# Minibinder edits against a MarR family regulator

The binder covered a largely helical surface of a MarR family transcriptional regulator from Actinomycetes, where nonpolar side chains lay between charged patches.

Target sequence: MRRSRSATVGRSSAGLSMAQLALLDPLADDVTGDGLPVGKLAAHADVSVPTATRMLKQLEANGVVTRRRSAQDERQVLIRLTEDGSSRLAAMRTELRARQSRVLSRFTPQERRALAAQLHQLAGLITDTTPGSER

Starting binder, 78 residues: NAFYEGLIELAYLQAFLLEQFPDERYQKVVKKYGKGSKKGRRARRRYKAGVKATDRRKRRFIRKVRRLEREEEAEEEQ

Modelled complex:
């Protein structure tokens, strides 16, 4: 009974999903700060433009990104992180790294190398053993 | 979908793991020669290059996960 309240605690403190983090990563690497076109974000994330657009509209509604027309080409819409969005993305990355560091501290360097090799093998197997996609 | 969220998190774990090896190598050079030395500055550039390579590998992993997700969605629409 008392435990039912904790069912909603699993969200990250930044309120971002892993899929959202992966979509926004190129913006964190954009040293110019000018933003990136939706099509470029979609291509980097390997999702359709409609899918990226839907995700970015939700992120814009939540104050994470803004959409602005390019000064060089007013037909081009650029996506930028807001100050809050940049802070939330950085916080989520920090929390993820801290959790991963704590977990990996239990492994020797040799064990970490073996784990990295196994994760590489897993990445290769994903396309070969997916449910419903064989043959 | 929680399955695909989990796979994306594994891609981030892989990147974090692989960044530890360039960091360890860089720290050995700094300890031996000093951060400001010629060898220390070269080691820092190699560390940065290693981190970028690890990031590219992470993006490839996530790309495979998302391709799988799209293929599953396309099958459901048939």

The binder's first helix ran from the target's Met18 past Leu104 to Arg112, while its second reached the target's Asp46 and Thr127. All structures and outcomes here were computed, not measured.

## E9W+Y12F+L17E+K64E

Seemingly, E9W+Y12F+L17E+K64E left predicted affinity far below the starting design's. No reliable placement emerged. Binder Leu17 had nestled against the target's Leu104 and Leu115, probably poor surroundings for a charge.

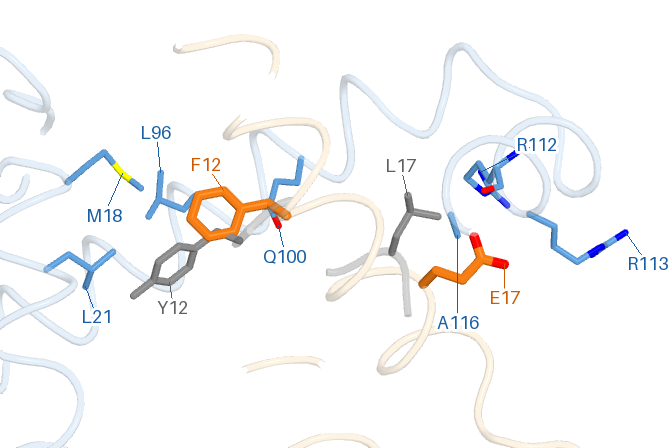
Y12F and L17E near target Met18 and Arg112, with old side chains gray, new ones orange and target residues blue. In every panel, a dashed line is a polar contact in that particular model; a bond that most other predictions lack is treated as absent in the text.

## E9I+F16W+L17F+K58P

Owing to E9I+F16W+L17F+K58P, the modelled complex weakened sharply. Its arrangement was uncertain, but isoleucine and proline could not preserve the salt bridges to the target's Arg99 and Asp25. Proline may also have disrupted the second helix.

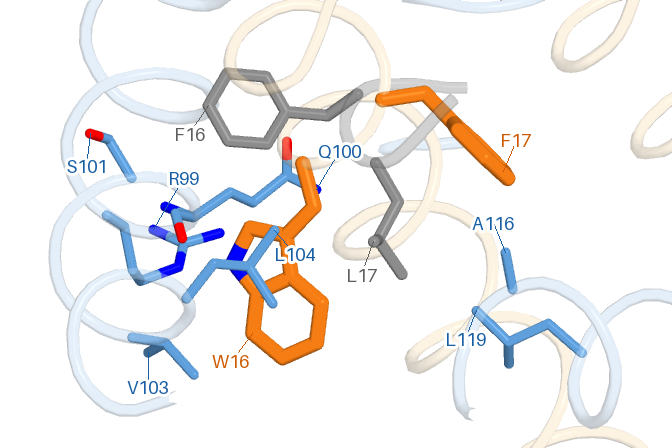
L17F and F16W, overlaid on the earlier design's pose, near target Gln100, Leu104 and Leu119.

## Q14Y+L68A+E71A+E75A

Given Q14Y+L68A+E71A+E75A, the variant was expected to surpass the starting design in binding. On the first helix, Tyr14 kept glutamine's contact with the target's Leu119 and added packing and a hydrogen bond with its His120, a plausible source of the gain. The alanines added little contact, and Ala68 lost the target's Ile126. All four edits were carried forward.

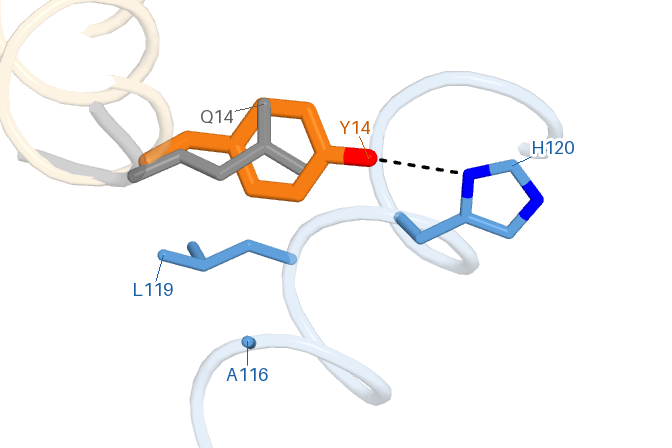
Q14Y beside target Ala116, Leu119 and His120.

## E9Q+L13R+L18Y

With E9Q+L13R+L18Y, predicted affinity was far lower than that of the best design so far. The binder could not be placed reliably. Arginine probably suited the target's Leu104 and Leu119 poorly, and glutamine lacked the charge to pair with its Arg99.

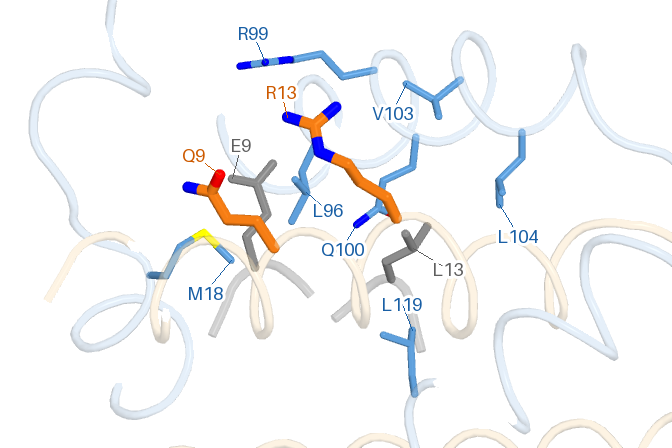
L13R and E9Q near target Arg99, Leu104 and Leu119.

## I8L+F21L+P22A+D55E

Through I8L+F21L+P22A+D55E, the modelled complex strengthened. Binder Leu8 covered the target's Met18 and Ala19 as isoleucine had. Binder Leu21 reached the target's Arg112 as well as Arg113, and binder Gln20 gained a hydrogen bond to that Arg112. The other edits made no lasting contact, though replacing proline may have steadied the first helix. All four were kept.

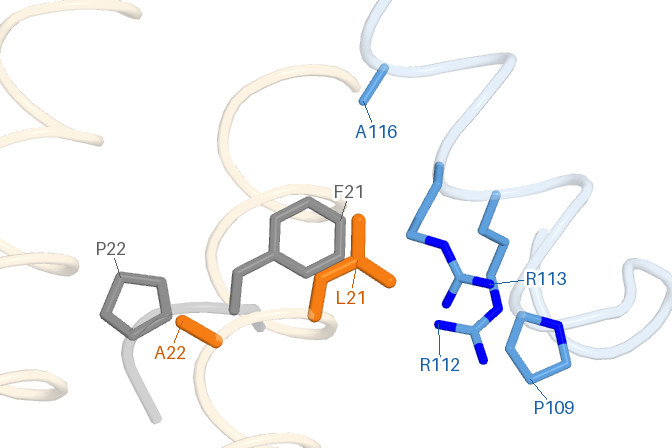
F21L and P22A near target Arg112 and Arg113.

## Y14F+K64R+R70H

Y14F+K64R+R70H was expected to fall short of the best design so far in binding. Binder Phe14 retained its packing but lacked the hydroxyl that bonded to the target's His120. Binder His70 lost arginine's salt bridge and backbone hydrogen bond to the target's Asp46. These losses apparently outweighed a new hydrogen bond from binder Arg64 to the target's Ala123 backbone.

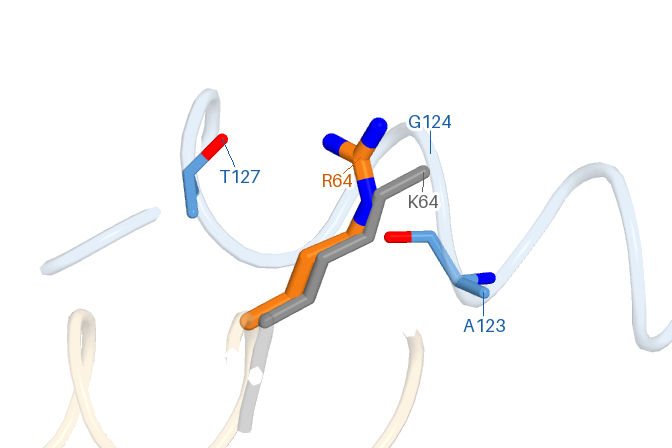
K64R beside target Ala123 and Thr127.

## L13Y+E19W+Q20Y+I62F

The L13Y+E19W+Q20Y+I62F variant's computed affinity seemed far lower. Binder Trp19 gave up a salt bridge to the target's Arg97, and binder Tyr20 lost the hydrogen bond to its Arg112. Binder Tyr13 shifted from the target's Leu104 to Val103. Added aromatic contact apparently could not replace the polar pairings.

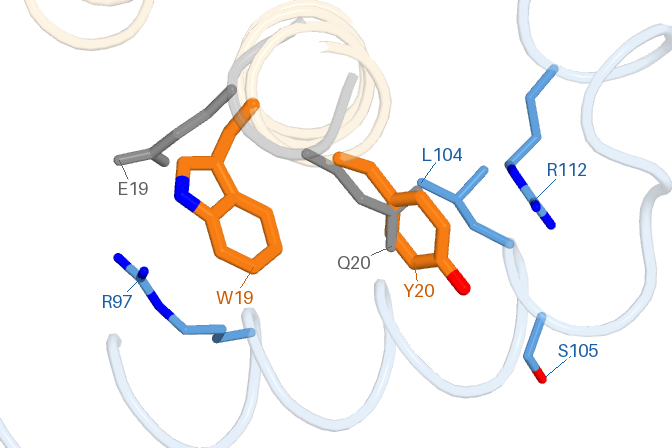
Q20Y and E19W near target Arg97, Leu104 and Arg112.

## L21F+T54A+K64Q

Owing to L21F+T54A+K64Q, the predicted complex grew stronger. The restored binder Phe21 added the target's Ala116 to its contacts with Arg112 and Arg113. On the second helix, Gln64 kept lysine's packing and formed a hydrogen bond to the target's Thr127. Either could have helped, while binder position 54 stayed off the interface. All three edits were retained.

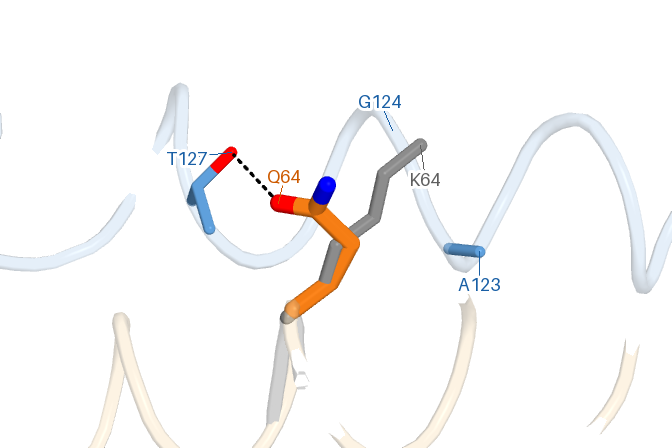
K64Q beside target Ala123 and Thr127.

## L8Q+Y12F+Y14W+F61A

Given L8Q+Y12F+Y14W+F61A, expected binding fell far short of the best design so far. Binder Gln8 left the target's Met18 and Ala19, and binder Ala61 abandoned its Leu119, Leu122 and Ala123. Replacing the tyrosines removed hydrogen bonds to the target's Asp25 and His120. Binder Glu5 also lost its hold on the target's Met18 and Ala19 backbone.

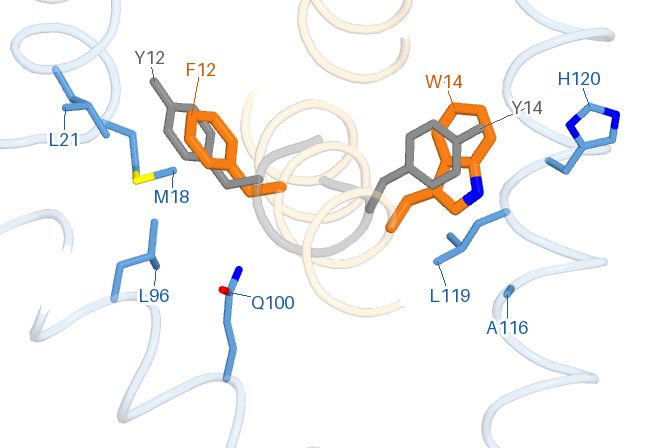
Y12F and Y14W near target Met18, Leu96 and His120.

## L10A+E55Y+K58F+R70T

L10A+E55Y+K58F+R70T appeared to lower predicted affinity. Binder Ala10 only grazed the target's Leu119, which leucine had covered. Binder Phe58 and Thr70 forfeited salt bridges to the target's Asp25 and Asp46, suggesting that these acids favored positive partners.

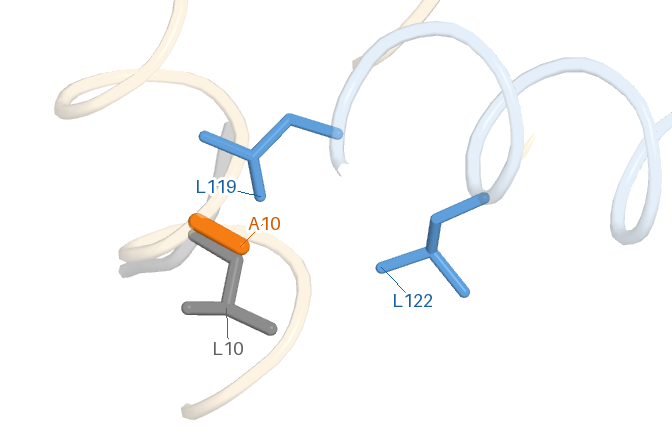
L10A near target Leu119 and Leu122.

## L8Y+E9D+Y12W+F16N

With L8Y+E9D+Y12W+F16N, the modelled complex weakened greatly. The shorter binder Asp9 lost the salt bridge to the target's Arg99, and binder Trp12 lost the hydrogen bond to its Asp25. Binder Asn16 formed hydrogen bonds to the target's Arg97 backbone and Ser101, but these probably repaid little of phenylalanine's broad packing.

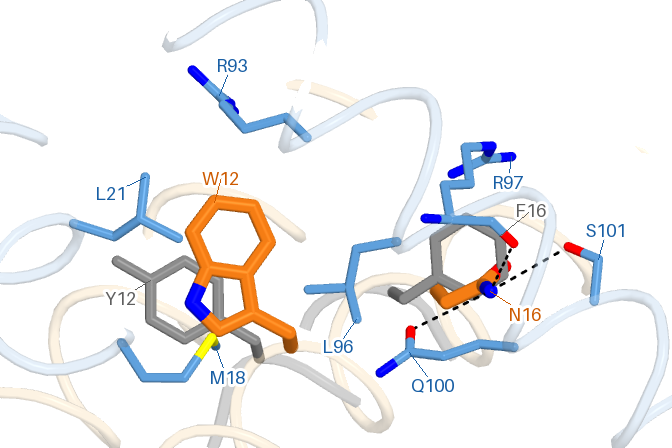
Y12W and F16N near target Met18, Arg97 and Ser101.

## L8Y+Y14S+F21Q

L8Y+Y14S+F21Q was expected to bind far less well than the best design so far. Binder Ser14 no longer reached the target's Ala116 or His120, and binder Gln21 merely brushed its Arg112, Arg113 and Ala116. Binder Tyr8 kept leucine's partners, so the missing rings at positions 14 and 21 offered the clearer explanation.

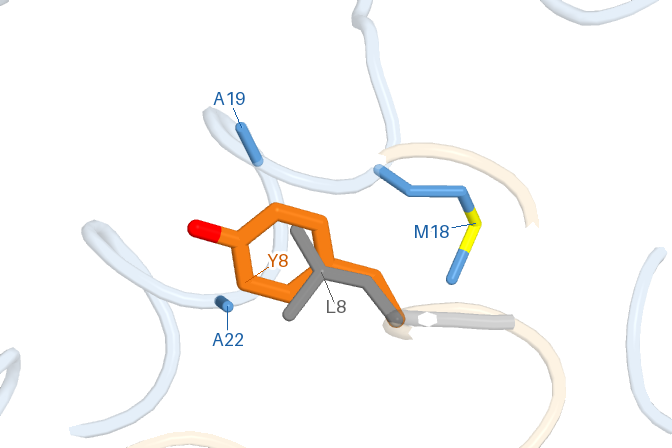
L8Y beside target Met18, Ala19 and Ala22.

## L10G+Y14M+E24Q+R59E

Predicted affinity for L10G+Y14M+E24Q+R59E came out far lower. Binder Gly10 left the target's Leu119 largely uncovered and may have loosened the helix. Binder Met14 touched the target's His120 without a hydrogen bond, and neutral binder Gln24 lost the salt bridge to its Arg112.

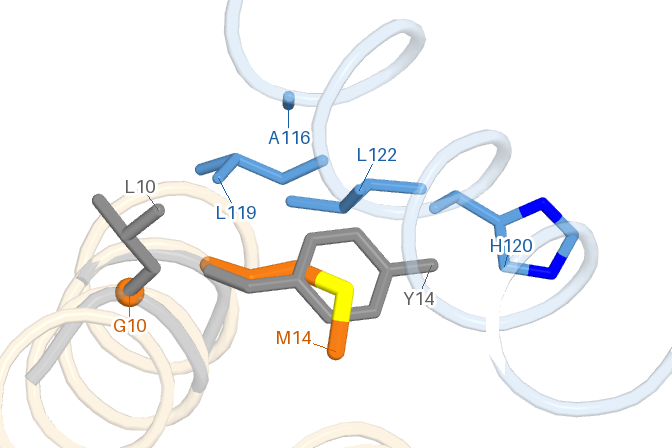
Y14M and L10G near target Leu119, His120 and Leu122.

## L10S+Y12R+Y14F+A75V

Owing to L10S+Y12R+Y14F+A75V, the computed complex became much weaker. Binder Arg12 kept the target's Met18 but lost its Leu21, Asp25 and Leu96, suggesting that a flexible, charged chain could not stand in for tyrosine. Binder Ser10 scarcely reached the target's Leu119, and binder Phe14 again made no hydrogen bond to its His120.

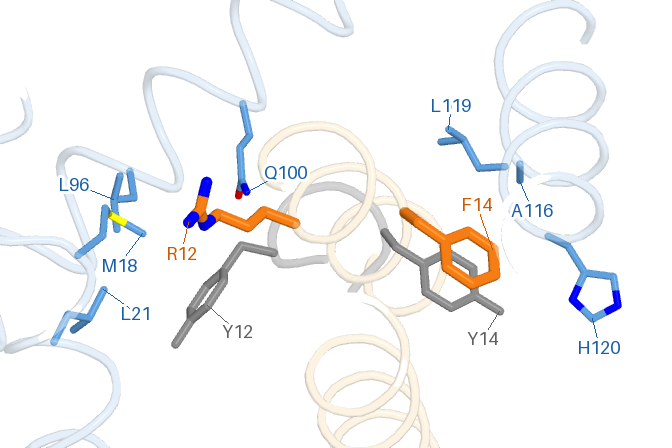
Y12R and Y14F near target Met18, Leu96 and His120.

## E9D+Y12R+F21L

Given E9D+Y12R+F21L, the variant was expected to trail the best design so far widely in binding. Binder Asp9 had no lasting contact, binder Arg12 shed the same partners as before, and binder Leu21 kept only the target's Arg113. Binder Glu5 again lost backbone hydrogen bonds, as in every interpretable model with position 12 replaced.

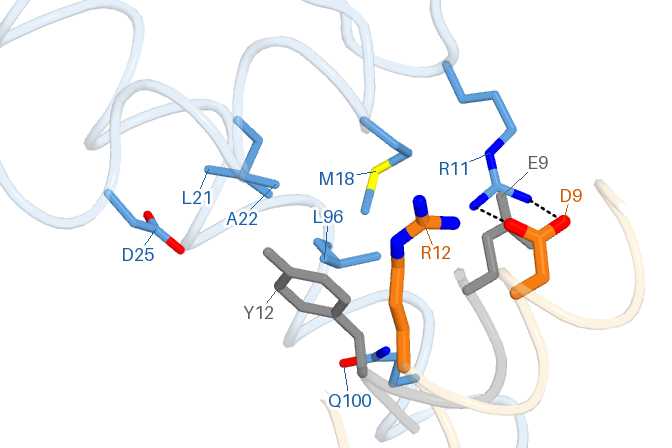
Y12R and E9D near target Met18, Asp25 and Gln100.

## E5G+L13Y+Y14H+E72I

Seemingly, E5G+L13Y+Y14H+E72I had lower predicted affinity. Binder Gly5 lost glutamate's hydrogen bonds to the target's Met18 and Ala19 backbone, and binder His14 lost the one to its His120. Binder Tyr13 exchanged the target's Leu119 for Val103, perhaps fitting less well than leucine.

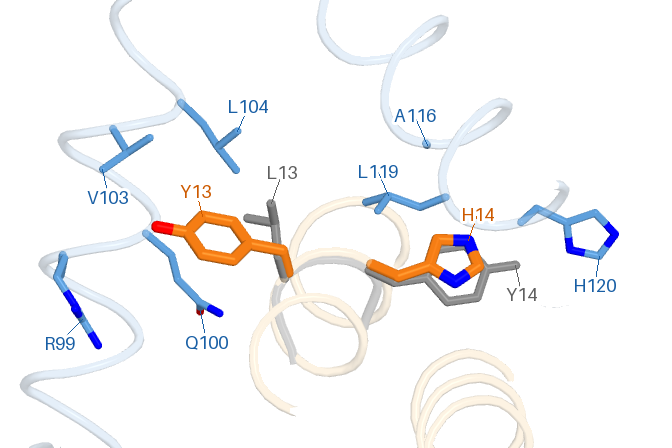
L13Y and Y14H near target Val103, Leu119 and His120.

## Y12K+L13K+R70K

Y12K+L13K+R70K greatly weakened the modelled complex. No dependable arrangement emerged, plausibly because the lysines at binder positions 12 and 13 brought charge to the target's Met18, Leu96, Leu104 and Leu119.

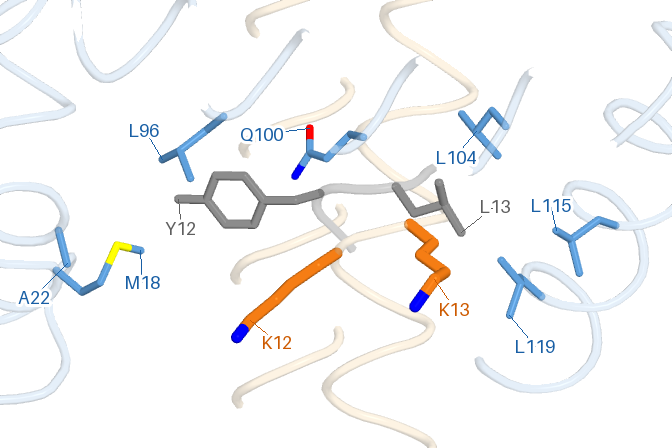
Y12K and L13K near target Met18, Leu96 and Leu104.

## The best design and what the target favored

The best design was the L21F+T54A+K64Q variant, which differed from the start by I8L+Q14Y+P22A+T54A+D55E+K64Q+L68A+E71A+E75A. Its interface was modelled with confidence, and it was predicted to bind far better than the starting design.

Final sequence: NAFYEGLLELAYLYAFLLEQFADERYQKVVKKYGKGSKKGRRARRRYKAGVKAAERRKRRFIRQVRRAERAEEAAEEQ

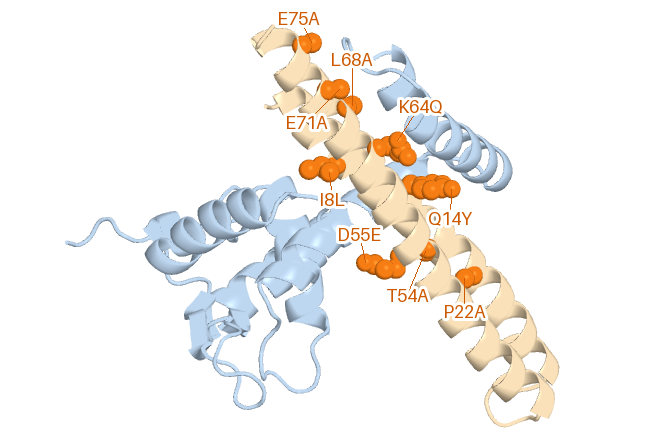
The final complex, with the target pale blue, the binder pale orange and side chains that differ from the start as orange spheres.

Because edits always came in groups, preferences at single positions remained inferences. The predictions favored a nonpolar face on the binder's first helix: leucines at 8, 10, 13 and 17 and phenylalanines at 16 and 21, covering the target from Met18 to Leu104, Ala116 and Leu119. Binder Phe61 extended that cover from the second helix. Tyrosine suited binder positions 12 and 14, combining ring packing with hydrogen bonds to the target's Asp25 and His120.

Around this core, the models favored binder Glu5 against the target's Met18 and Ala19 backbone, and binder Glu9, Glu19 and Glu24 opposite its Arg99, Arg97 and Arg112. On the second helix, they favored Lys58 and Arg70 facing the target's Asp25 and Asp46, and Gln64 facing its Thr127. They argued against putting charge at binder positions 12, 13 or 17, shrinking Leu10, shortening or neutralizing Glu9, and replacing either tyrosine, even with another aromatic residue.